Side-chain swaps in an antibody against a PaaX-like protein

The target is the transcriptional repressor PaaX-like central Cas2-like domain-containing protein from the Microgenomates group.

Target sequence: MKVILTTLDKNLDWVMVPSRAESYRRLKMGPKADLWDEFWKEYYASSVRDGVEKLLRKGKVEMREVGGVTEVKITNKGRNEVIKLKMGELGIQKLPIWDKKWRMVFFDVDELNKTKRDQLRKWLLKLGLKRMQRSVFVYPYPLEKEIRFLREVLGVPHGVKLVTAELIENDDDLKEIFDL

Starting antibody Fv, numbered sequentially along each chain: VH: EVQLQESGPSLVKPSQTLSLTCSVTGDLSKVRGVSWIRKFPGNKLEYMGYIKYSGATFYHPSLKSRISITRDTSKNQHYLQLSSVTTEDTATYYCANRFLTYWGEGTLVTVSA VL: DIVLTQSPATLSVTPGDSVSLSCRASQSVKKYLHWYQQKSHESPRLLIKYASTLMSGIPSRFSGSGSGTDFTLSINSVETEDFGMYFCQQSLSDPWTFGGGTKLEIK

Predicted structure:
């Protein structure tokens, strides 16, 4: 249940779920109806319960009972699954006609530890960027969405800069690499 | 160093097809795609078109109906064909890399009956 | 097509003179203007890329300036090896086009 994991990942806290003992009507009409509408209004209670039970068996969520209400929270294993799903959806759209601008990505070496720098390098290369320097990457097409996503997922909100250059002198090698 | 060399017939009759070969030797990393340029009598240069490393082509609109640029990557050769030639196609023909940094020596092609 | 107009058509000078060659575009080519030298019986040689970037191996007496529609190639203290044809070329818009050339000749 990808939807359950992504919903829990948004809050990173305990979220109420339907129990076997609670009717859908009591949840909708009770004092917690707003919480139901926030998270689960598009789904049947049985589908949510079945999905949570599967995720619990896989160790991707944990469960507790507080005040007669069943709550679940995403685990680190579940969060790693969400990261993999979101990264699998990541892809750069190429312009049909190149706008003759270069997008450059710079790491702030003083703001990032080695592990985060290595993760960023790996993902930028996977997206098809060319490494110019150890902490400098280049691409011919717009990257704003992809870089914003990488900042959020990797927890590096200030360590990555995106620059759009109108001209790079001596860019013939880059044009050959990207077949421009 | 990279080297480009044009080859083909120096005389072509009107209505025939002009066929030229560009051979690339040396540092092949400097020439992945090829451009064709010609210089008319009177020192006028015309950019004819290119082929990218991917095989995609661009042709000058005035030549589009008569021109074909192709390649054989296993031989490091690129080919120009210009069909239905007239005396106005008499020129020195050059191949170059896509960005016109490295040029061949040029070959004069005369179109005459 | 973007038309590049070079002036003068012929420039006669004595070695040691300093000269400027003009290239004017029919519409803006931004900085996408390049300069070539072609001596008799030789192929063109790229001198200056992107209006002002001097290519490796080109003597520093050559310089380029301009942006948009008006461009200048300057040669400070012309040497005997500099005589020949000079062409500008734009790469902003397809089809790429060349200027008509300026012949630099000995007076």
């Amino acid at each position: 249940m990808k939807v359950i994991l992504t919903t829990l990942d948004k809050n990173l806290d305990w979220v109420m779920v339907p129990s076997r003992a609670e009717s859908y009507r009591r949840l909708k009409m009770g004092p917690k109806a707003d919480l139901w509408d926030e998270f689960w209004k598009e789904y049947y209670a049985s589908s949510v319960r079945d999905g949570v039970e599967k995720l619990l068996r896989k160790g991707k969520v944990e469960m507790r009972e507080v005040g007669g209400v069943t709550e679940v929270k995403i685990t680190n294993k579940g969060r790693n699954e969400v990261i993999k799903l979101k990264m699998g959806e990541l892809g750069i759209q190429k312009l049909p006609i190149w706008d003759k601008k270069w997008r450059m990505v710079f790491f702030d070496v003083d703001e990032l530890n080695k592990t985060k720098r290595d993760q960023l390098r790996k993902w930028l290369l996977k997206l098809g960027l060319k490494r110019m320097q150890r902490s400098v990457f280049v691409y011919p097409y717009p990257l704003e969405k992809e870089i914003r996503f990488l900042r959020e997922v990797l927890g590096v909100p200030h360590g990555v800069k995106l620059v759009t250059a109108e001209l790079i002198e001596n860019d013939d090698d880059l044009k050959e690499i990207f077949d421009l | 160093e990279v080297q480009l060399q044009e080859s083909g017939p120096s005389l072509v009759k009107p209505s025939q097809t002009l066929s030229l070969t560009c051979s690339v030797t040396g540092d092949l990393s400097k020439v992945r795609g090829v451009s064709w340029i010609r210089k008319f009598p009177g020192n006028k240069l015309e950019y004819m078109g290119y082929i990218k490393y991917s095989g995609a082509t661009f042709y000058h609109p005035s030549l589009k109906s008569r021109i074909s640029i192709t390649r054989d990557t296993s031989k490091n050769q690129h080919y120009l064909q210009l069909s239905s030639v007239t005396t106005e196609d008499t020129a020195t023909y050059y191949c170059a890399n896509r960005f016109l940094t490295y040029w061949g020596e040029g070959t004069l092609v005369t179109v005459s009956a | 097509d973007i038309v590049l107009t070079q002036s003068p058509a012929t420039l006669s000078v004595t070695p040691g003179d300093s000269v400027s060659l003009s290239c004017r575009a029919s519409q803006s080519v931004k900085k996408y203007l390049h300069w070539y030298q072609q001596k008799s019986h030789e192929s063109p040689r790229l001198l200056i890329k992107y209006a002002s970037t001097l290519m490796s191996g080109i003597p520093s007496r050559f310089s380029g300036s301009g942006s948009g529609t008006d461009f200048t190639l300057s040669i400070n203290s012309v040497e005997t090896e500099d005589f020949g044809m000079y062409f500008c070329q734009q790469s902003l818009s397809d089809p790429w086009t060349f200027g008509g050339g300026t012949k630099l000749e000995i007076k």

Nothing here is measured: all structures and outcomes are computed predictions.

The first variant is heavy R98Y, in CDR-H3, where the arginine hydrogen-bonds to the backbone of target Leu180. With this swap, the binder likely ranks far below the starting design, our initial baseline. No reliable bound arrangement emerges. Tyrosine probably cannot reproduce the way a flexible, positively charged arginine reaches that backbone.

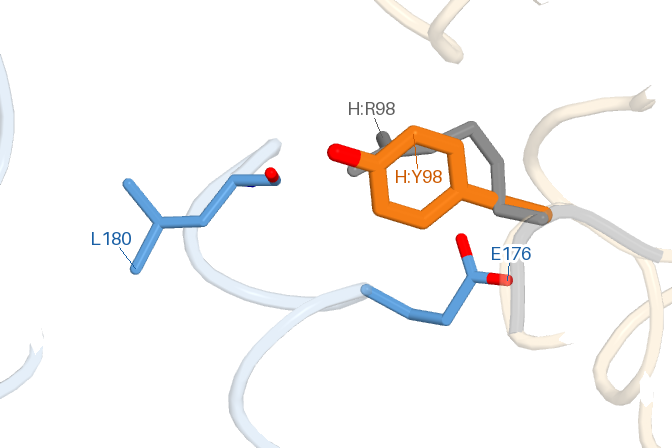
Heavy R98Y overlaid on the baseline pose near target Glu176 and Leu180, with the old side chain gray, the new one orange and target residues blue. These views use one predicted model apiece and draw its polar contacts as dashes; the discussion ignores those that don't recur across predictions.

Next door, heavy F99I replaces a ring that rests against the target helix at Asp172, Lys175 and Glu176. The swap is predicted to render the binder less potent at binding. The variant's placement is uncertain, but a short, branched isoleucine plausibly covers the helix less well than a flat ring.

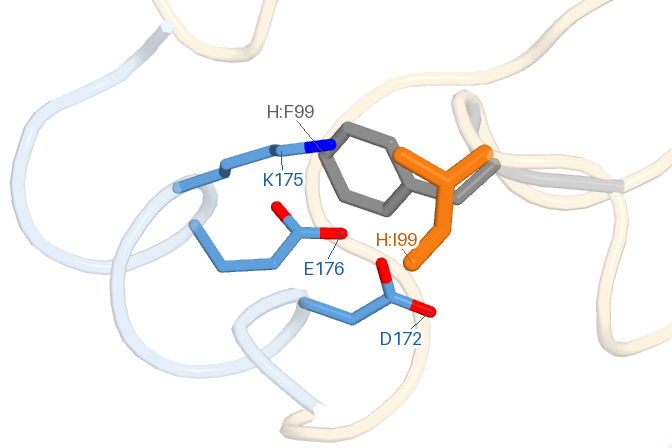
Heavy F99I overlaid on the baseline pose, with target Asp172, Lys175 and Glu176.

Light K30R changes a CDR-L1 lysine that has no consistent contact with the target. This variant is predicted to associate far more readily than the baseline. The arginine hydrogen-bonds to the backbones of target Asp99, Lys100 and Glu166, lies against Lys101 and forms a salt bridge with Glu166. Since the charge is unchanged, the gain probably comes from arginine's broad guanidinium group, which donates hydrogen bonds in several directions and can link these target loops. Light K30R joins the baseline.

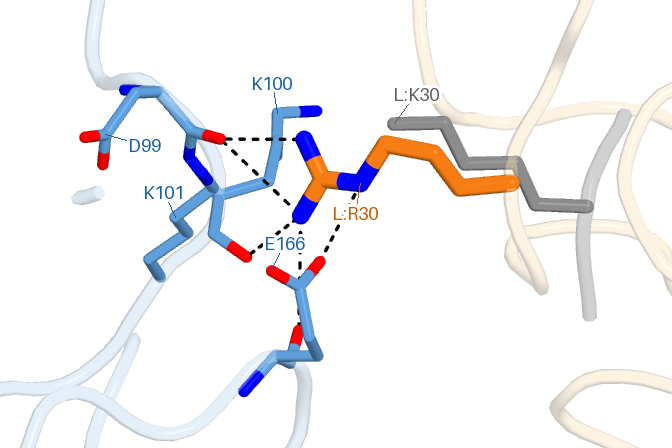
Light K30R with target Asp99, Lys100, Lys101 and Glu166.

Heavy F99R + light K31W + light Y32V + light Y50Q alters the ring on the helix and several light-chain contacts. Light Lys31 touches target Leu167, and light Tyr32 rests on target Lys100 and bonds to its backbone. Light Tyr50 lies against target Leu167 and Asp171 and hydrogen-bonds to Asp171 and Lys175. Judged against the baseline, the combination confers greatly diminished predicted binding, with no dependable pose. Losing these aromatic contacts together may be too costly, though no single swap can be blamed.

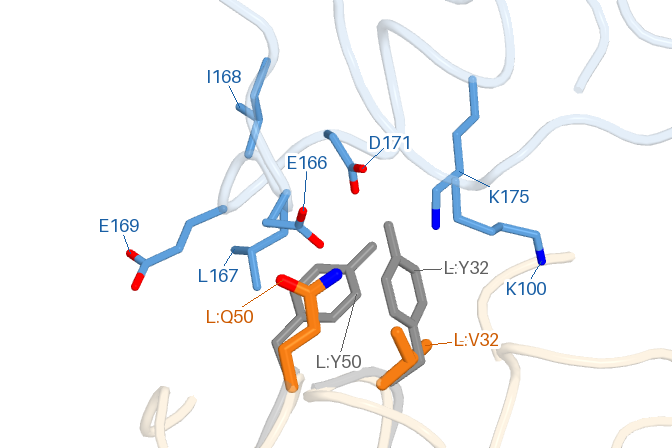
Light Y50Q + light Y32V overlaid on the baseline pose, near target Lys100, Leu167, Asp171 and Lys175.

Heavy F99L puts leucine in place of the ring spanning target Asp172, Lys175 and Glu176. The modelled grip on the target loosens. Leucine keeps the contacts with Asp172 and Lys175 but loses Glu176, which now forms a salt bridge with heavy Arg32. That new pairing apparently does not make up for reduced coverage of the helix.

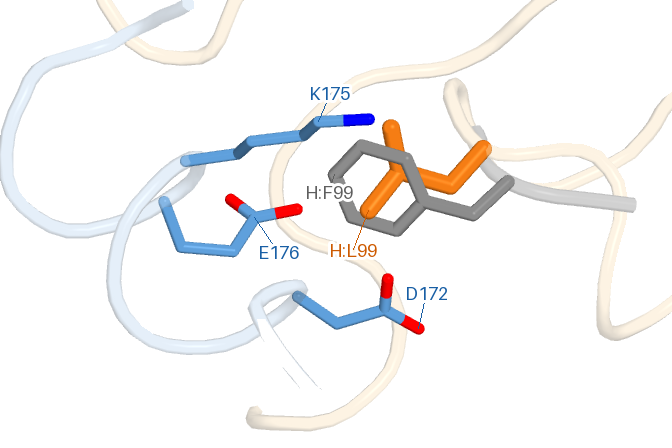
Heavy F99L beside target Asp172, Lys175 and Glu176.

Light L92Q replaces a CDR-L3 leucine that leans on target Lys100. With it, the binder likely ranks below the baseline. Glutamine only grazes Lys100, and light Arg30 loses both its bond to the target Asp99 backbone and its contact with Lys101. Lysine has a long hydrocarbon stem, so a nonpolar neighbor may suit it and help steady the surrounding contacts.

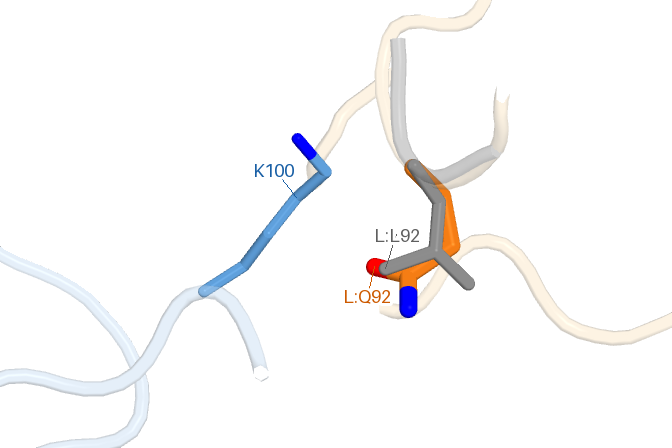
Light L92Q beside target Lys100.

The next variant is heavy R32D + heavy Y53F + heavy S54T + light L92T. Heavy Arg32 rests on target Glu176, which heavy Tyr53 skims, while heavy Ser54 hydrogen-bonds to target Asp179 and light Leu92 meets target Lys100. Together the swaps are expected to render the binder much less potent, and no clear complex emerges. An aspartate near target Glu176 could be repelled, but its effect cannot be separated from the others.

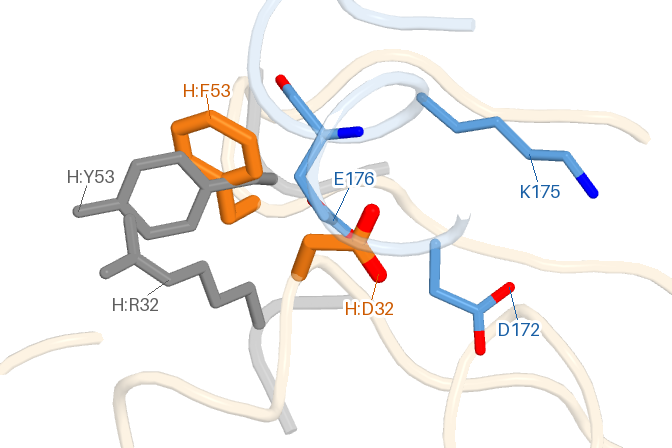
Heavy R32D + heavy Y53F overlaid on the baseline pose, with target Asp172, Lys175 and Glu176.

Light R30Y exchanges the arginine that engages target Asp99, Lys100, Lys101 and Glu166. The variant is computed to associate far less readily than the baseline and cannot be placed with confidence. Bulk alone seems insufficient here, since tyrosine has neither the charge for Glu166 nor arginine's spread of hydrogen-bond donors.

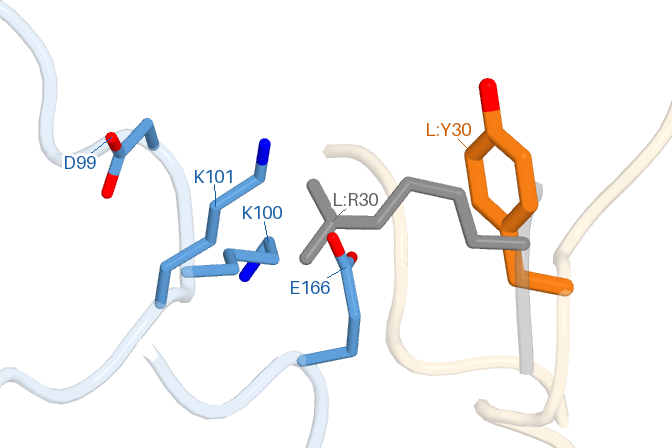
Light R30Y with target Asp99, Lys100, Lys101 and Glu166.

Heavy R32G + heavy F99M + heavy T101V + light Y32S involves both chains. Heavy Arg32 and Phe99 sit on the target helix, heavy Thr101 brushes target Asp172, and light Tyr32 holds target Lys100. Relative to the baseline, the set confers sharply diminished binding in the prediction. There is no trustworthy pose to inspect, but shrinking side chains at both the helix and the Lys100 loop plausibly removes too much contact surface.

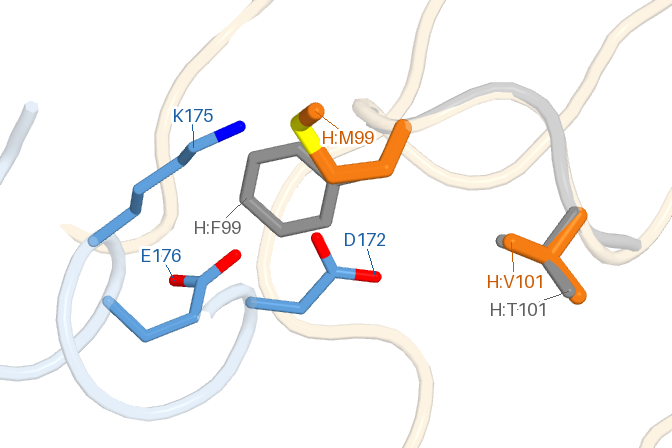
Heavy F99M + heavy T101V overlaid on the baseline pose, with target Asp172, Lys175 and Glu176.

Heavy Y53L + light R30K + light Y32D + light L92Y changes the tyrosine skimming target Glu176, the arginine linking the target loops, and the residues resting on target Lys100. The predicted grip loosens greatly. Light Lys30 again finds no lasting partner, light Asp32 and Tyr92 hardly reach target Lys100, and heavy Leu53 stays marginal at target Glu176. The lost contacts point toward the light-chain swaps as a group.

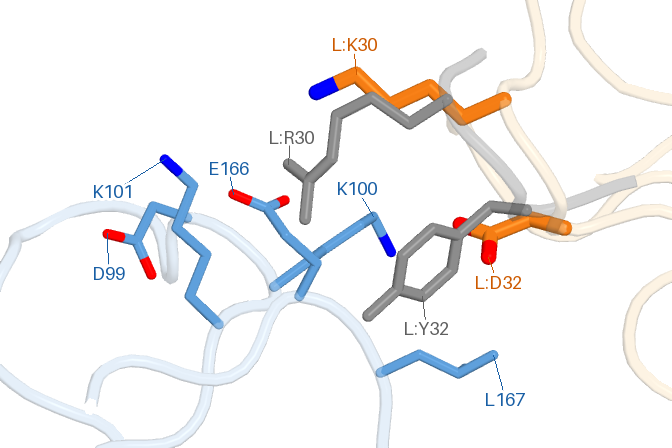
Light R30K + light Y32D with target Asp99, Lys100, Lys101, Glu166 and Leu167.

Heavy Y53F, on its own, removes the hydroxyl from the tyrosine at the edge of target Glu176. With this swap, the binder likely ranks alongside the baseline, which is kept. Phenylalanine makes the same glancing contact, and light Arg30 picks up some packing against target Lys100. The hydroxyl appears dispensable, suggesting that the earlier combination containing heavy Y53F suffers mainly from its other swaps.

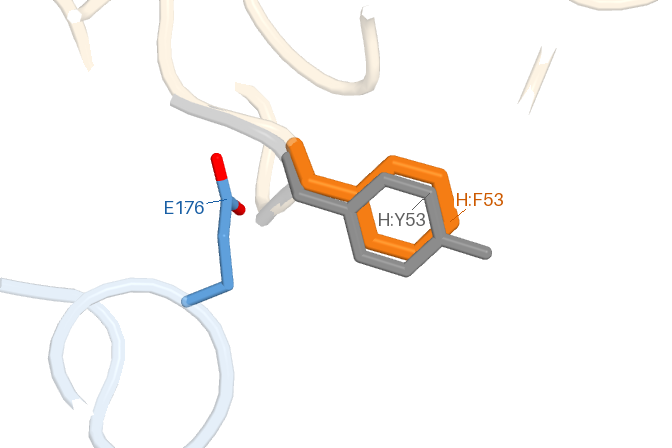
Heavy Y53F beside target Glu176.

Heavy F99R, now alone, places a positive charge where the ring meets target Asp172, Lys175 and Glu176. It is predicted to render the binder far less potent, leaving the bound geometry unresolved. Nearby acids do not guarantee a home for arginine: this spot also faces the positive target Lys175, and it seems to need nonpolar packing.

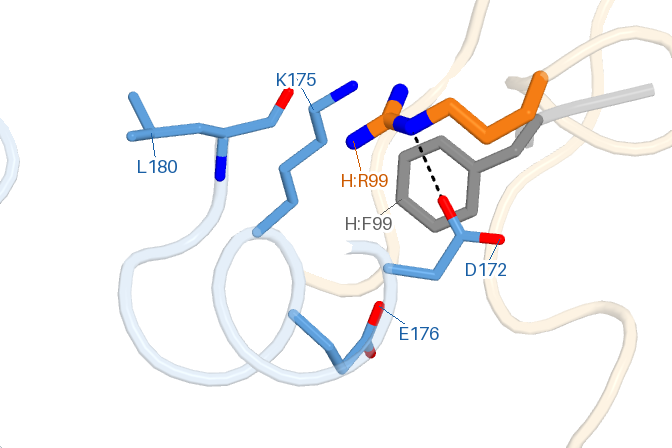
Heavy F99R with target Asp172, Lys175, Glu176 and Leu180.

Light S91E changes a CDR-L3 serine whose backbone hydrogen-bonds to target Lys100. The variant is expected to associate more readily than the baseline. The backbone bond survives, and glutamate adds a salt bridge to target Lys175. The likely benefit is that a longer, acidic side chain reaches a complementary charge without sacrificing the existing contact. Light S91E is carried forward with light K30R.

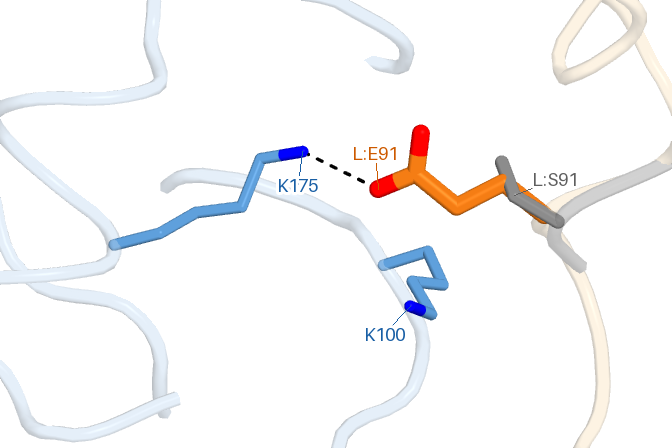
Light S91E with target Lys100 and Lys175.

In heavy G33R + heavy Y50K + heavy Y53L + light D94E, the old residues have no steady hold on the target, although heavy Tyr53 grazes target Glu176 and Asp179. Judged against the baseline, the combination confers improved predicted binding. Heavy Arg33 forms salt bridges with target Glu176 and Asp179 and bonds to the backbones of Lys175 and Leu180. Heavy Leu53 rests on target Asp179 and bonds to it through its own backbone, while heavy Ser54 switches to a backbone bond with that aspartate. Heavy Lys50 and light Glu94 find no regular partner.

Elsewhere, the backbone bond to target Lys100 passes from light Glu91 to light Leu92, and heavy Arg98 now sits near the like charge of target Lys175. Heavy Arg33 is a chemically plausible contributor, but no variant isolates it, so the credit belongs to the set. All four swaps enter the baseline.

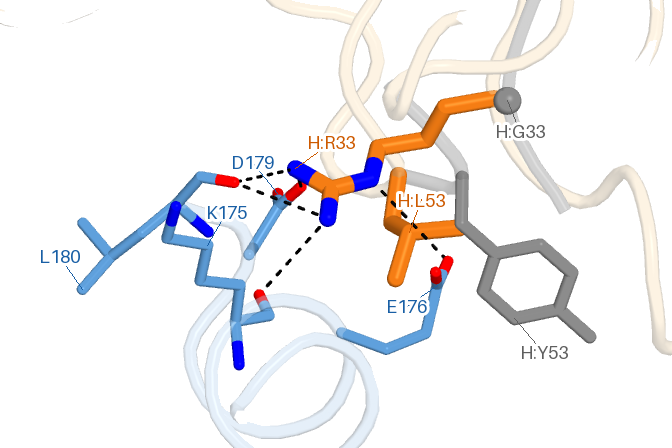
Heavy G33R + heavy Y53L with target Lys175, Glu176, Asp179 and Leu180.

Heavy F99W enlarges the ring lying on target Asp172, Lys175 and Glu176. The computed grip loosens. Tryptophan keeps Asp172 and Lys175 but trades Glu176 for Leu180, and hydrogen bonds elsewhere rearrange. Taken with isoleucine, leucine and arginine, this suggests that the site selects for phenylalanine's particular size and shape as well as its nonpolar character.

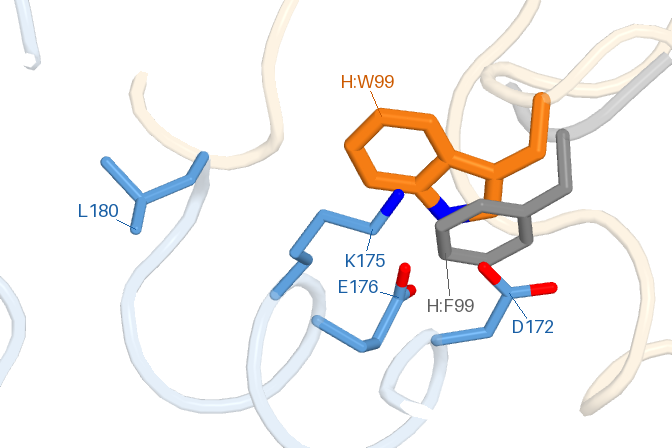
Heavy F99W with target Asp172, Lys175, Glu176 and Leu180.

Light K49S replaces a framework lysine that forms a salt bridge with target Asp172. With it, the binder likely ranks far below the baseline. Serine makes no stable contact, and neighboring light Tyr50 stops packing against target Asp171. The short, neutral side chain presumably cannot replace the charge pair, which appears important despite lying outside the CDRs.

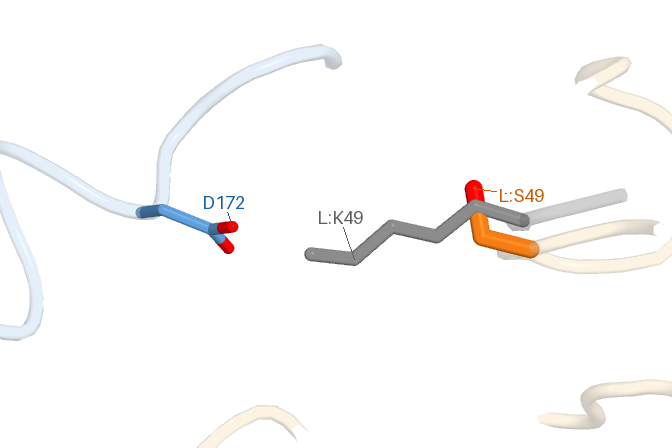
Light K49S beside target Asp172.

Heavy K52R + heavy R98Y + light Y50R + light L92E spans the interface. Heavy Lys52 and Arg98 bond to the backbones of target Asp179 and Leu180, respectively. Light Tyr50 engages target Leu167, Asp171 and Lys175, and light Leu92 holds target Lys100. These swaps are predicted to render the binder much less potent.

Heavy Arg52 preserves the lysine's contacts, but heavy Tyr98 touches target Leu180 without a hydrogen bond, and light Glu92 scarcely meets target Lys100. Light Arg50 gains salt bridges to target Asp171 and Asp172 while approaching the positive Lys175. Light Glu91 also ends up near the negative target Asp172, and heavy Arg33, heavy Phe99 and light Arg30 lose some of their contacts. Repulsion and lost fit together probably outweigh the new salt bridges.

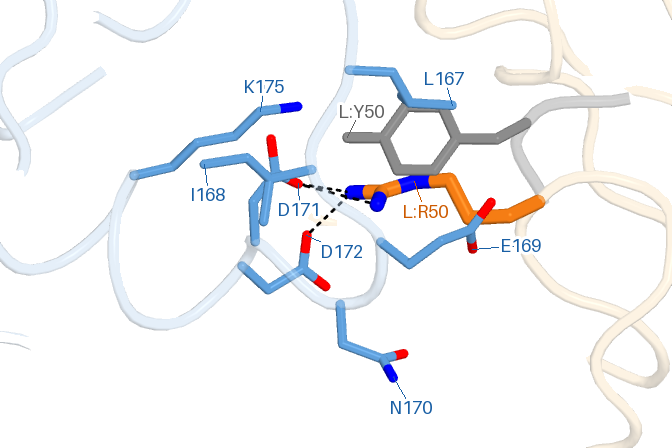
Light Y50R near target Leu167, Asp171, Asp172 and Lys175.

The best design overall carries heavy G33R + heavy Y50K + heavy Y53L + light K30R + light S91E + light D94E. It is predicted to bind far better than the starting design, with a confidently modelled interface.

Final sequence: VH: EVQLQESGPSLVKPSQTLSLTCSVTGDLSKVRRVSWIRKFPGNKLEYMGKIKLSGATFYHPSLKSRISITRDTSKNQHYLQLSSVTTEDTATYYCANRFLTYWGEGTLVTVSA VL: DIVLTQSPATLSVTPGDSVSLSCRASQSVRKYLHWYQQKSHESPRLLIKYASTLMSGIPSRFSGSGSGTDFTLSINSVETEDFGMYFCQQELSEPWTFGGGTKLEIK

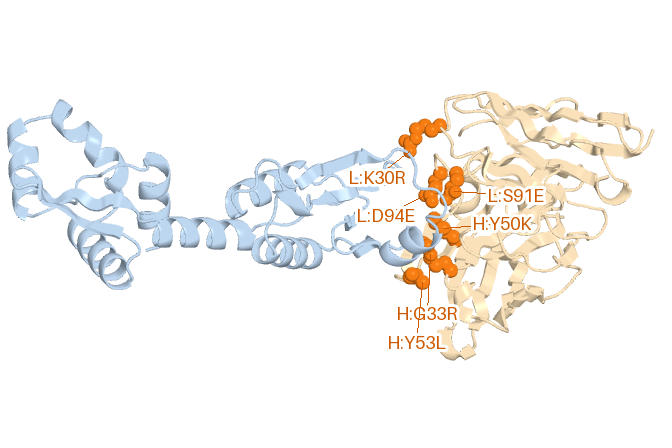
The whole final complex, with the target pale blue, the binder pale orange and side chains that differ from the start as orange spheres.

The predictions favor a binder that holds both the target's loops and its helix. At the loops, they favor arginine at light 30, reaching target Glu166 and the backbone around Lys100, where lysine and tyrosine are poor substitutes. Light Tyr32 and Leu92 supply packing against target Lys100. At the helix, they favor phenylalanine at heavy 99, flanked by matched charges: light Lys49 for target Asp172 and light Glu91 for target Lys175. Around target Asp179 and Leu180, they favor hydrogen-bond donors, notably heavy Arg98. Heavy Arg33 and Leu53 also fit there, as light Tyr50 does at target Asp171, though support for these comes only from contacts and combined swaps.

The predictions argue against making heavy 99 aliphatic, larger or charged, putting tyrosine at heavy 98, making light 92 polar, or removing the framework salt bridge. Because acidic and basic target residues lie close together, an added charge is most promising where it reaches a partner while leaving the existing packing and backbone bonds intact.